Substitutions in a nanobody against 4-oxalocrotonate tautomerase

The target is 4-oxalocrotonate tautomerase from Chelatococcus: MPIIEVKYAAAQGRRVARSDIAKAASALAADVLGKSPAVTAVVVEEVAAQNWFCGGRALAESGLASFWLSIRITEGTNTRAEMGDFVAATFSAMGSLLGPVHEESYVHVMEARGFAYGYGGRTQDERETGRRAGATA

The starting nanobody, numbered sequentially along its chain, is: EVQLVESGGGVVQPGGSLRLSCAASGFIFRIDVFYWYRQAAGIERELIATIISDNYRYYVDSVKGRFTISRDNSENTMYLQMNSLRAEDTGLYYCAREIPSYGGKIYWGQGTLVTVSS

Backbone model:
């Protein structure tokens, strides 16, 4: 199930709760990529605007927001269209939360091989096999 | 051609309620982004609410808890339920639609006037 990392700097004067960013990321992964919120992890890190540079200029100078959202999903579980939709929807959602965003704000959807990616000490391939064997609920 | 038509504005007393509608032409994609903006006299248009998909909703602090944005894709319509209206809510309310599959272009309605006065 996905892990999401969000680094951000909000627009000048905008206050943003980190929990609102986490809720937004989890909701978009569920609605656009069909991921289960109960097994989605989100890590949110605020970066000071003077430490974030777009086109060689600090965000502190422009007053604009920016973000870098990375999501890891199991390979073959989403289509190219769904991944493109997630990129677009996430950019729009972050603009609402953070204020006017710089165009150099990134969404990266990373596919991971099921034998080399997992949570709770088990690979996604192991969980798929266990799900088939344990499907009595 | 993408068109948006707002309706439901009017005159209401403080503490009252209104429901604004935004009828969209054509097919509404699941990830289309809908916004409500408002513009008071002499002030720039401000974003007040956003809806993406079924579960993402954003509200500015001044309307949080009083306004609810929603969408009904089967009716091609978005709504803004406005409760506990205040005089400072007076203004022209715009629906906007961002269509990611059309290059992320934002389309605007004509606005519907809401006046809150005693």
């Amino acid at each position: 199930m996905p892990i999401i990392e969000v680094k951000y700097a909000a627009a000048q004067g905008r206050r943003v709760a980190r929990s609102d960013i986490a809720k937004a990321a989890s909701a978009l992964a569920a609605d656009v990529l069909g991921k289960s919120p109960a097994v989605t992890a989100v890590v949110v890190e605020e970066v000071a605007a003077q430490n974030w540079f777009c086109g060689g200029r600090a965000l502190a100078e422009s007053g604009l927001a920016s973000f870098w959202l990375s999501i890891r999903i199991t390979e073959g579980t989403n289509t190219r269209a769904e991944m493109g939709d997630f990129v677009a929807a996430t950019f729009s959602a972050m603009g609402s939360l953070l204020g006017p965003v710089h165009e150099e704000s990134y969404v990266h959807v990373m596919e991971a091989r099921g034998f080399a990616y997992g949570y709770g000490g088990r690979t996604q391939d192991e969980r798929e096999t266990g799900r088939r064997a344990g499907a009595t609920a | 051609e993408v068109q948006l038509v707002e309706s439901g504005g009017g005159v209401v007393q403080p503490g009252g309620s209104l429901r604004l509608s935004c009828a969209a032409s054509g097919f509404i994609f699941r990830i289309d982004v809908f916004y409500w903006y408002r513009q008071a006299a002499g002030i720039e248009r401000e974003l007040i609410a956003t809806i993406i998909s079924d579960n993402y909703r954003y509200y500015v602090d001044s309307v949080k808890g009083r306004f609810t944005i929603s969408r009904d894709n089967s009716e091609n319509t978005m709504y803004l339920q406005m409760n506990s209206l205040r005089a400072e809510d007076t203004g022209l309310y715009y629906c906007a639609r961002e269509i990611p599959s059309y290059g992320g272009k934002i389309y605007w309605g004509q606005g519907t006037l809401v006046t809150v006065s005693s």

All structures and binding outcomes here are computed predictions, not measurements.

1. The first variant carries I31T in CDR1. In the starting nanobody, I31 rests against the target's V32 and D85. The predicted outcome of I31T is a large loss of binding. The variant has no reliable placement on the target, so its contacts are unknown. Threonine keeps the branching of isoleucine but is smaller and more polar, and probably covers V32 less well. The starting design remains the current lead.

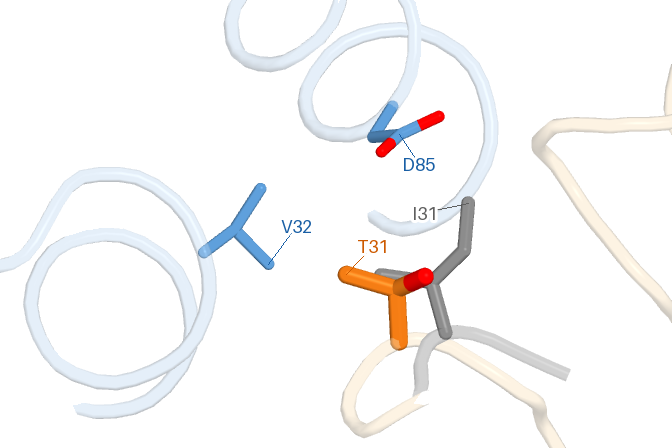
I31T beside target V32 and D85, with the old side chain in gray, the new one in orange and target residues in blue. Only one of the repeated predictions is pictured each time, with dashes for its possible hydrogen bonds; a bond that most other predictions lack is treated as absent in the text.

2. D54Y+Y56I alters two CDR2 residues. The binder's D54 only grazes target D31, while Y56 lies against target A24 and A93 and hydrogen-bonds to the A93 backbone. Under D54Y+Y56I, predicted affinity falls far below that of the current lead. No dependable complex emerges. Isoleucine may be a poor replacement for a broad, flat ring, but its effect cannot be separated from that of the added bulk at position 54.

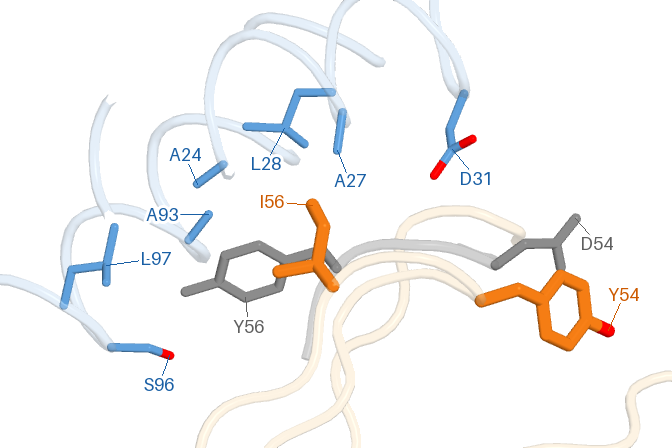
D54Y+Y56I with target residues including A24, D31, A93 and L97.

3. Y56H changes only the tyrosine that contacts target A24 and A93. The model suggests that Y56H greatly loosens binding relative to the current lead. Where this variant would sit is uncertain. Histidine is aromatic too, but its ring is smaller and more polar, which plausibly makes it a poor partner for the methyl groups of two alanines.

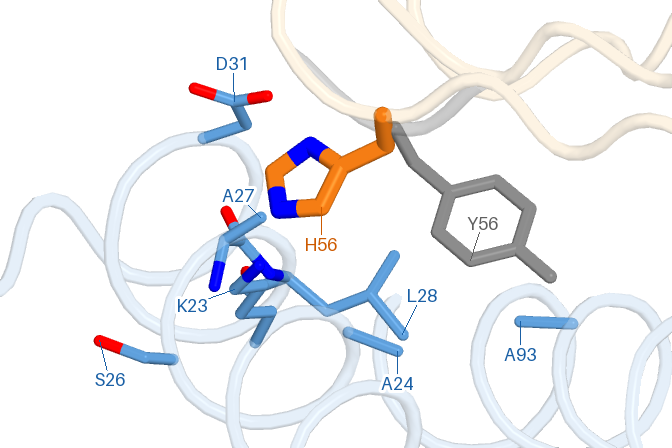
Y56H overlaid on the earlier design's pose, near target A24, A27, L28 and A93.

4. I31R+E98Q replaces the CDR1 isoleucine that meets target V32 and D85, along with the CDR3 glutamate that hydrogen-bonds to target S92. Should I31R+E98Q be adopted, the target is expected to be held far more weakly. The modeled arrangement is too uncertain to show new contacts. Arginine could in principle pair with D85, yet this result and I31T both fit a preference for a nonpolar residue at position 31. E98Q may also contribute.

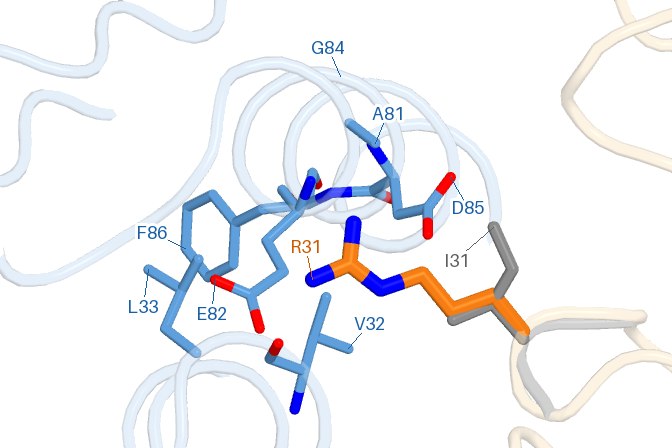
I31R overlaid on the earlier design's pose, near target V32, E82 and D85.

5. R30G+Y56R removes a CDR1 side chain that brushes target D31 and V32, and puts arginine in place of the ring lying on target A24 and A93. The computed outcome of R30G+Y56R is a severe loss of binding. No convincing pose is found. Burying a charge against alanines is likely to be costly, and glycine may make CDR1 more flexible, so either substitution could be responsible.

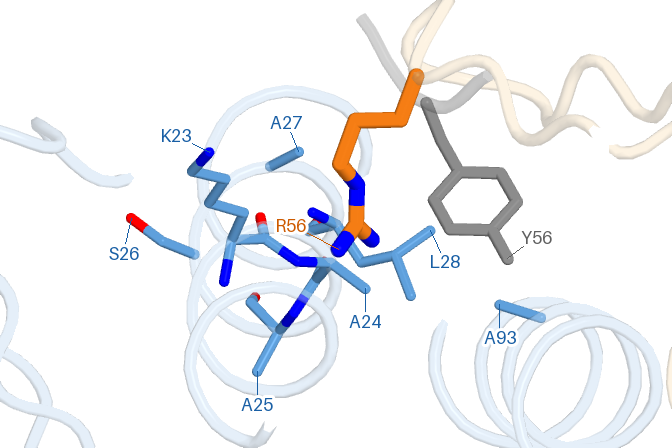
Y56R overlaid on the earlier design's pose, near target K23, A24, L28 and A93.

6. I52Y+S53T enlarges two neighbors in CDR2. I52 sits against target A93, and S53 touches and hydrogen-bonds to target D31. Under I52Y+S53T, the nanobody's modeled affinity drops sharply. New contacts cannot be assigned with confidence. One possibility is that the added bulk crowds the loop against the target's helices, although neither substitution is tested alone.

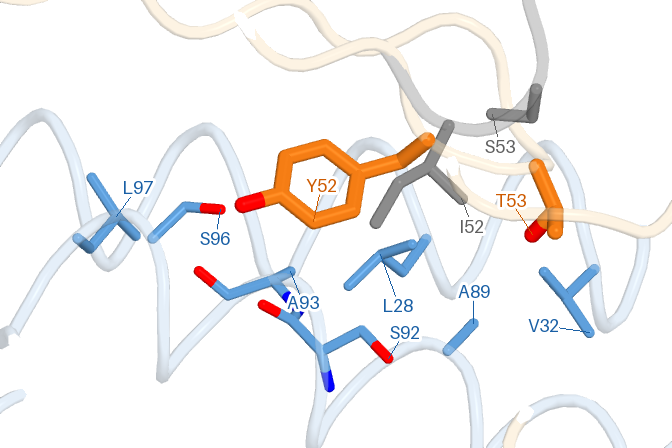
I52Y+S53T overlaid on the earlier design's pose, near target L28, V32, A89 and A93.

7. R30K+E98L keeps the positive charge at a position that lightly touches target D31 and V32, and swaps the glutamate bonded to target S92 for leucine. The model suggests that R30K+E98L loosens binding relative to the current lead, though less drastically than the preceding variants. Its pose is unresolved. A leucine side chain cannot accept a hydrogen bond from serine, which offers one explanation, but lysine may share the cost.

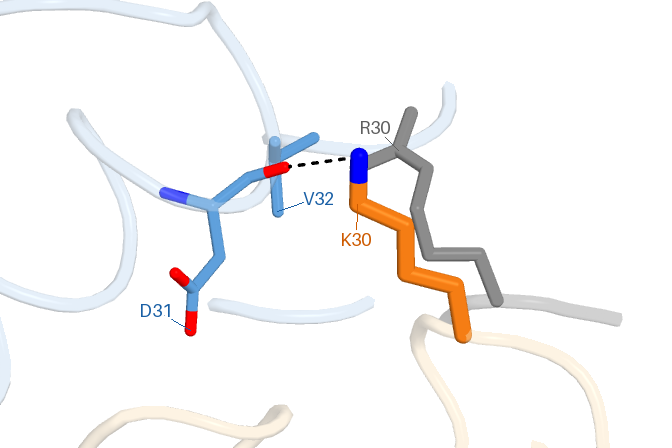
R30K beside target D31 and V32.

8. Y35N+I52T puts smaller, polar residues at two positions. Y35 in CDR1 skims target S92 and S96, while I52 in CDR2 leans on target A93. Should Y35N+I52T be adopted, the nanobody is predicted to hold the target much more weakly. There is no trustworthy complex to inspect. Threonine may give up nonpolar contact with A93, and losing the tyrosine could leave the nearby binder loops less well supported.

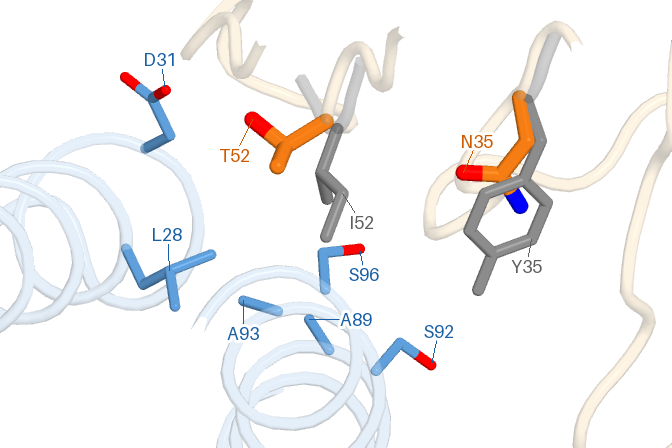
Y35N+I52T overlaid on the earlier design's pose, near target A89, S92, A93 and S96.

9. E98H changes just the CDR3 glutamate that hydrogen-bonds to target S92. The predicted outcome of E98H is a large loss of binding. The variant cannot be placed reliably. With glutamine and leucine also appearing in lower-ranked variants, a reasonable inference is that this position favors a carboxylate, a strong acceptor for the serine hydroxyl.

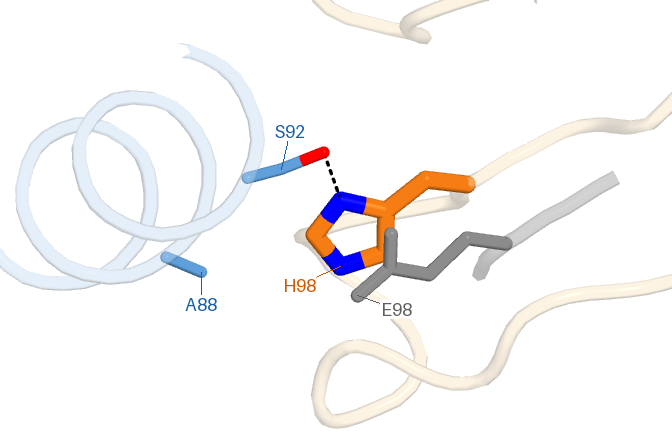
E98H beside target A88 and S92.

10. Y56F removes the hydroxyl from the CDR2 tyrosine that contacts target A24 and A93 and bonds to the A93 backbone. Under Y56F, predicted affinity moves steeply upward. F56 loses the hydrogen bond but keeps both alanine contacts and adds one with target L97. This nonpolar patch probably prefers a purely hydrocarbon ring, since a buried hydroxyl must shed water and its bond may not repay that cost. Elsewhere, the binder's D54 now lies close to the like-charged target D31. The Y56F variant becomes the current lead.

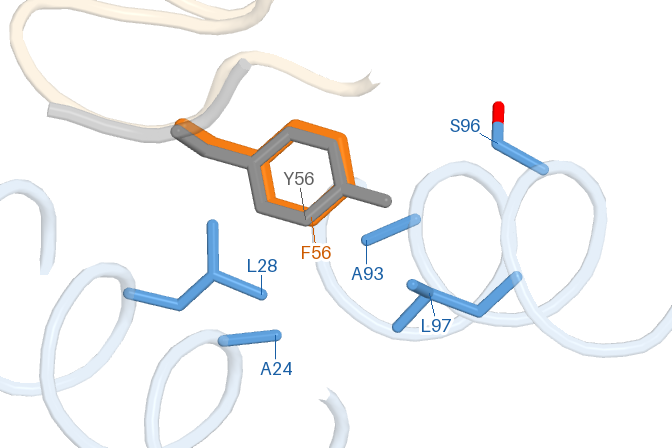
Y56F among target A24, L28, A93, S96 and L97.

11. D54K reverses the charge of the CDR2 aspartate that sits near target D31. The modeled complex suggests that D54K tightens binding relative to the current lead. K54 forms a backbone hydrogen bond with D31, and the binder's R30 gains a salt bridge to target D85. The lysine itself makes no salt bridge, so the benefit probably comes from relieving repulsion between two acids and letting the loops settle. The current lead now carries D54K+Y56F.

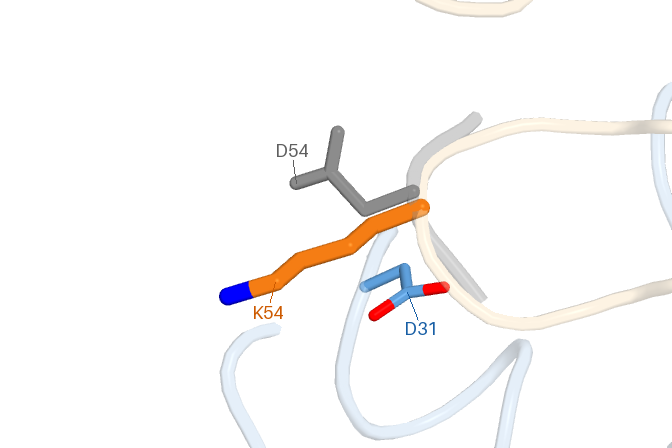
D54K beside target D31.

12. I52G+S53L removes the CDR2 side chain that now rests on target S92 and A93, and replaces the serine bonded to target D31 with leucine. Should I52G+S53L be adopted, the target is expected to be held far more weakly. No well-defined complex results. Glycine could leave a gap and slacken the loop. Every replacement of I52 has accompanied a large predicted loss, which suggests that isoleucine fits well, although each came with a second substitution.

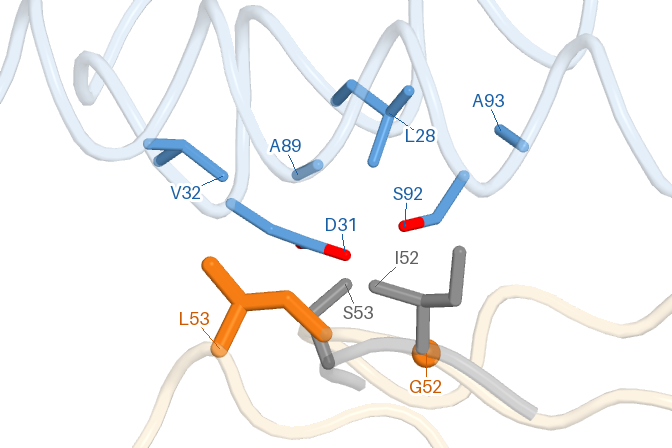
I52G+S53L overlaid on the earlier design's pose, near target D31, V32, S92 and A93.

13. Y58S shrinks a CDR2 tyrosine that hydrogen-bonds to R14, on a target loop, and lies across the target's helical residues S96 and L97. The computed outcome of Y58S is a major loss of binding. S58 makes only glancing contact with S96 and L97, the bond to R14 is gone, and the binder's K54 loses its backbone bond with target D31. Serine keeps a hydroxyl but apparently lacks the reach and surface that the ring provides.

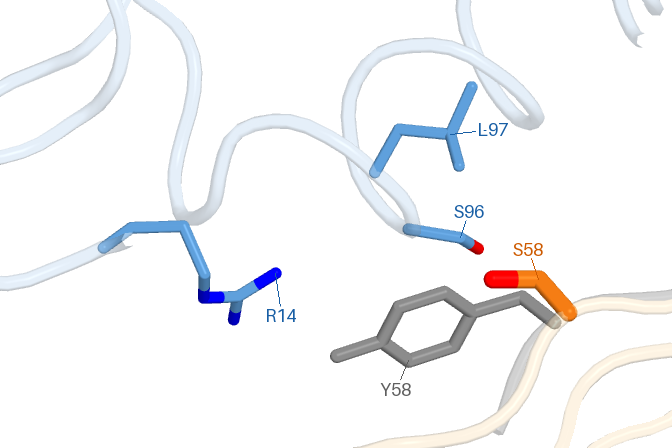
Y58S beside target R14, S96 and L97.

14. Y58N puts an amide in place of the same ring that spans target R14, S96 and L97. Under Y58N, modeled affinity falls far below that of the current lead. N58 hydrogen-bonds to both the side chain and the backbone of S96 and still touches L97. However, the R14 bond disappears, as does the contact between the binder's framework residue L47 and S96. The new hydrogen bonds seem unable to replace the ring's packing and its link to R14.

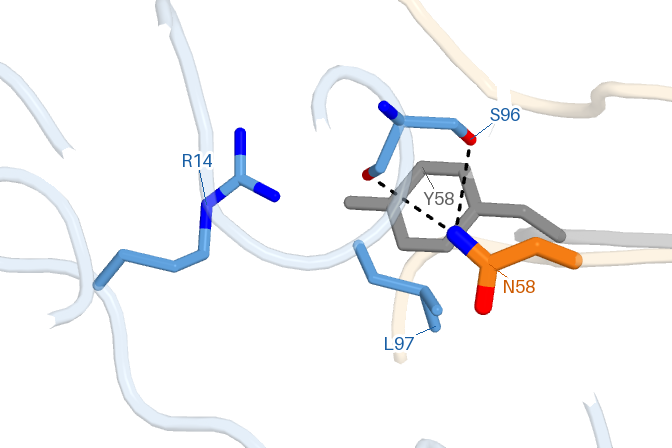
Y58N beside target R14, S96 and L97.

15. S53L+S101R replaces two serines. S53 in CDR2 touches and hydrogen-bonds to target D31, while S101 in CDR3 has no consistent contact with the target. The modeled complex suggests that S53L+S101R tightens binding relative to the current lead. L53 gives up the hydrogen bond but stays against D31, and R101 forms a salt bridge with target D85. That charge pair is a plausible source of the gain, though neither substitution is isolated. Since leucine is tolerated here, I52G looks the likelier cause of the loss in variant 12. S53L+S101R is carried forward.

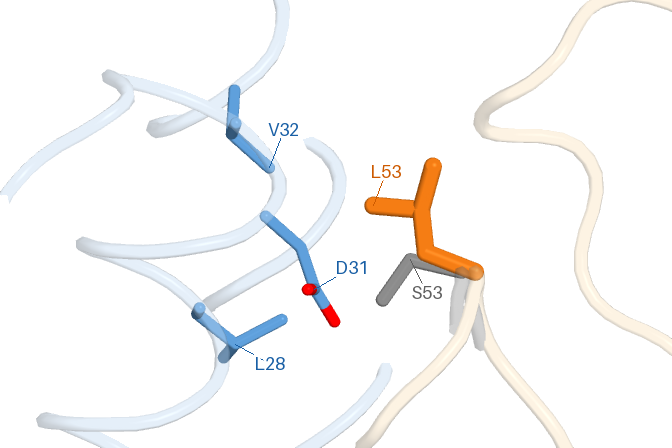
S53L beside target L28, D31 and V32.

The best design overall carries S53L+D54K+Y56F+S101R and is predicted to bind far better than the start: EVQLVESGGGVVQPGGSLRLSCAASGFIFRIDVFYWYRQAAGIERELIATIILKNFRYYVDSVKGRFTISRDNSENTMYLQMNSLRAEDTGLYYCAREIPRYGGKIYWGQGTLVTVSS

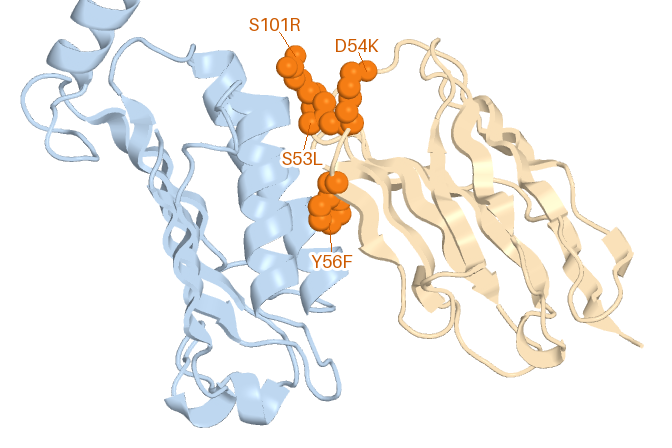
The whole final complex, with the target in pale blue, the binder in pale orange and the side chains that differ from the start as orange spheres.

Against this mostly helical site, the predictions favor a binder that supplies nonpolar packing from CDR2. Position 56 does best with phenylalanine against target A24, A93 and L97, and position 58 with a tyrosine that covers target S96 and L97 while reaching R14. Isoleucine appears to suit binder positions 31 and 52. The favored polar contacts run from binder E98 to target S92, from T50 to S96 and from N55 to D31, although T50 and N55 are never varied. Also untested are the final complex's contacts from binder L47, P100 and K64 to target S96, A88 and D20, respectively.

Near the target's acidic D31 and D85, the predictions favor lysine at binder position 54 and arginine at 101, the latter tested only alongside leucine at 53. They argue against an acid at 54, small polar residues at 31 or 58, a more polar side chain at 56, and replacing I52 or E98. Hydrogen bonds alone are a poor guide here, since predicted binding can improve when one is lost and worsen when others are gained.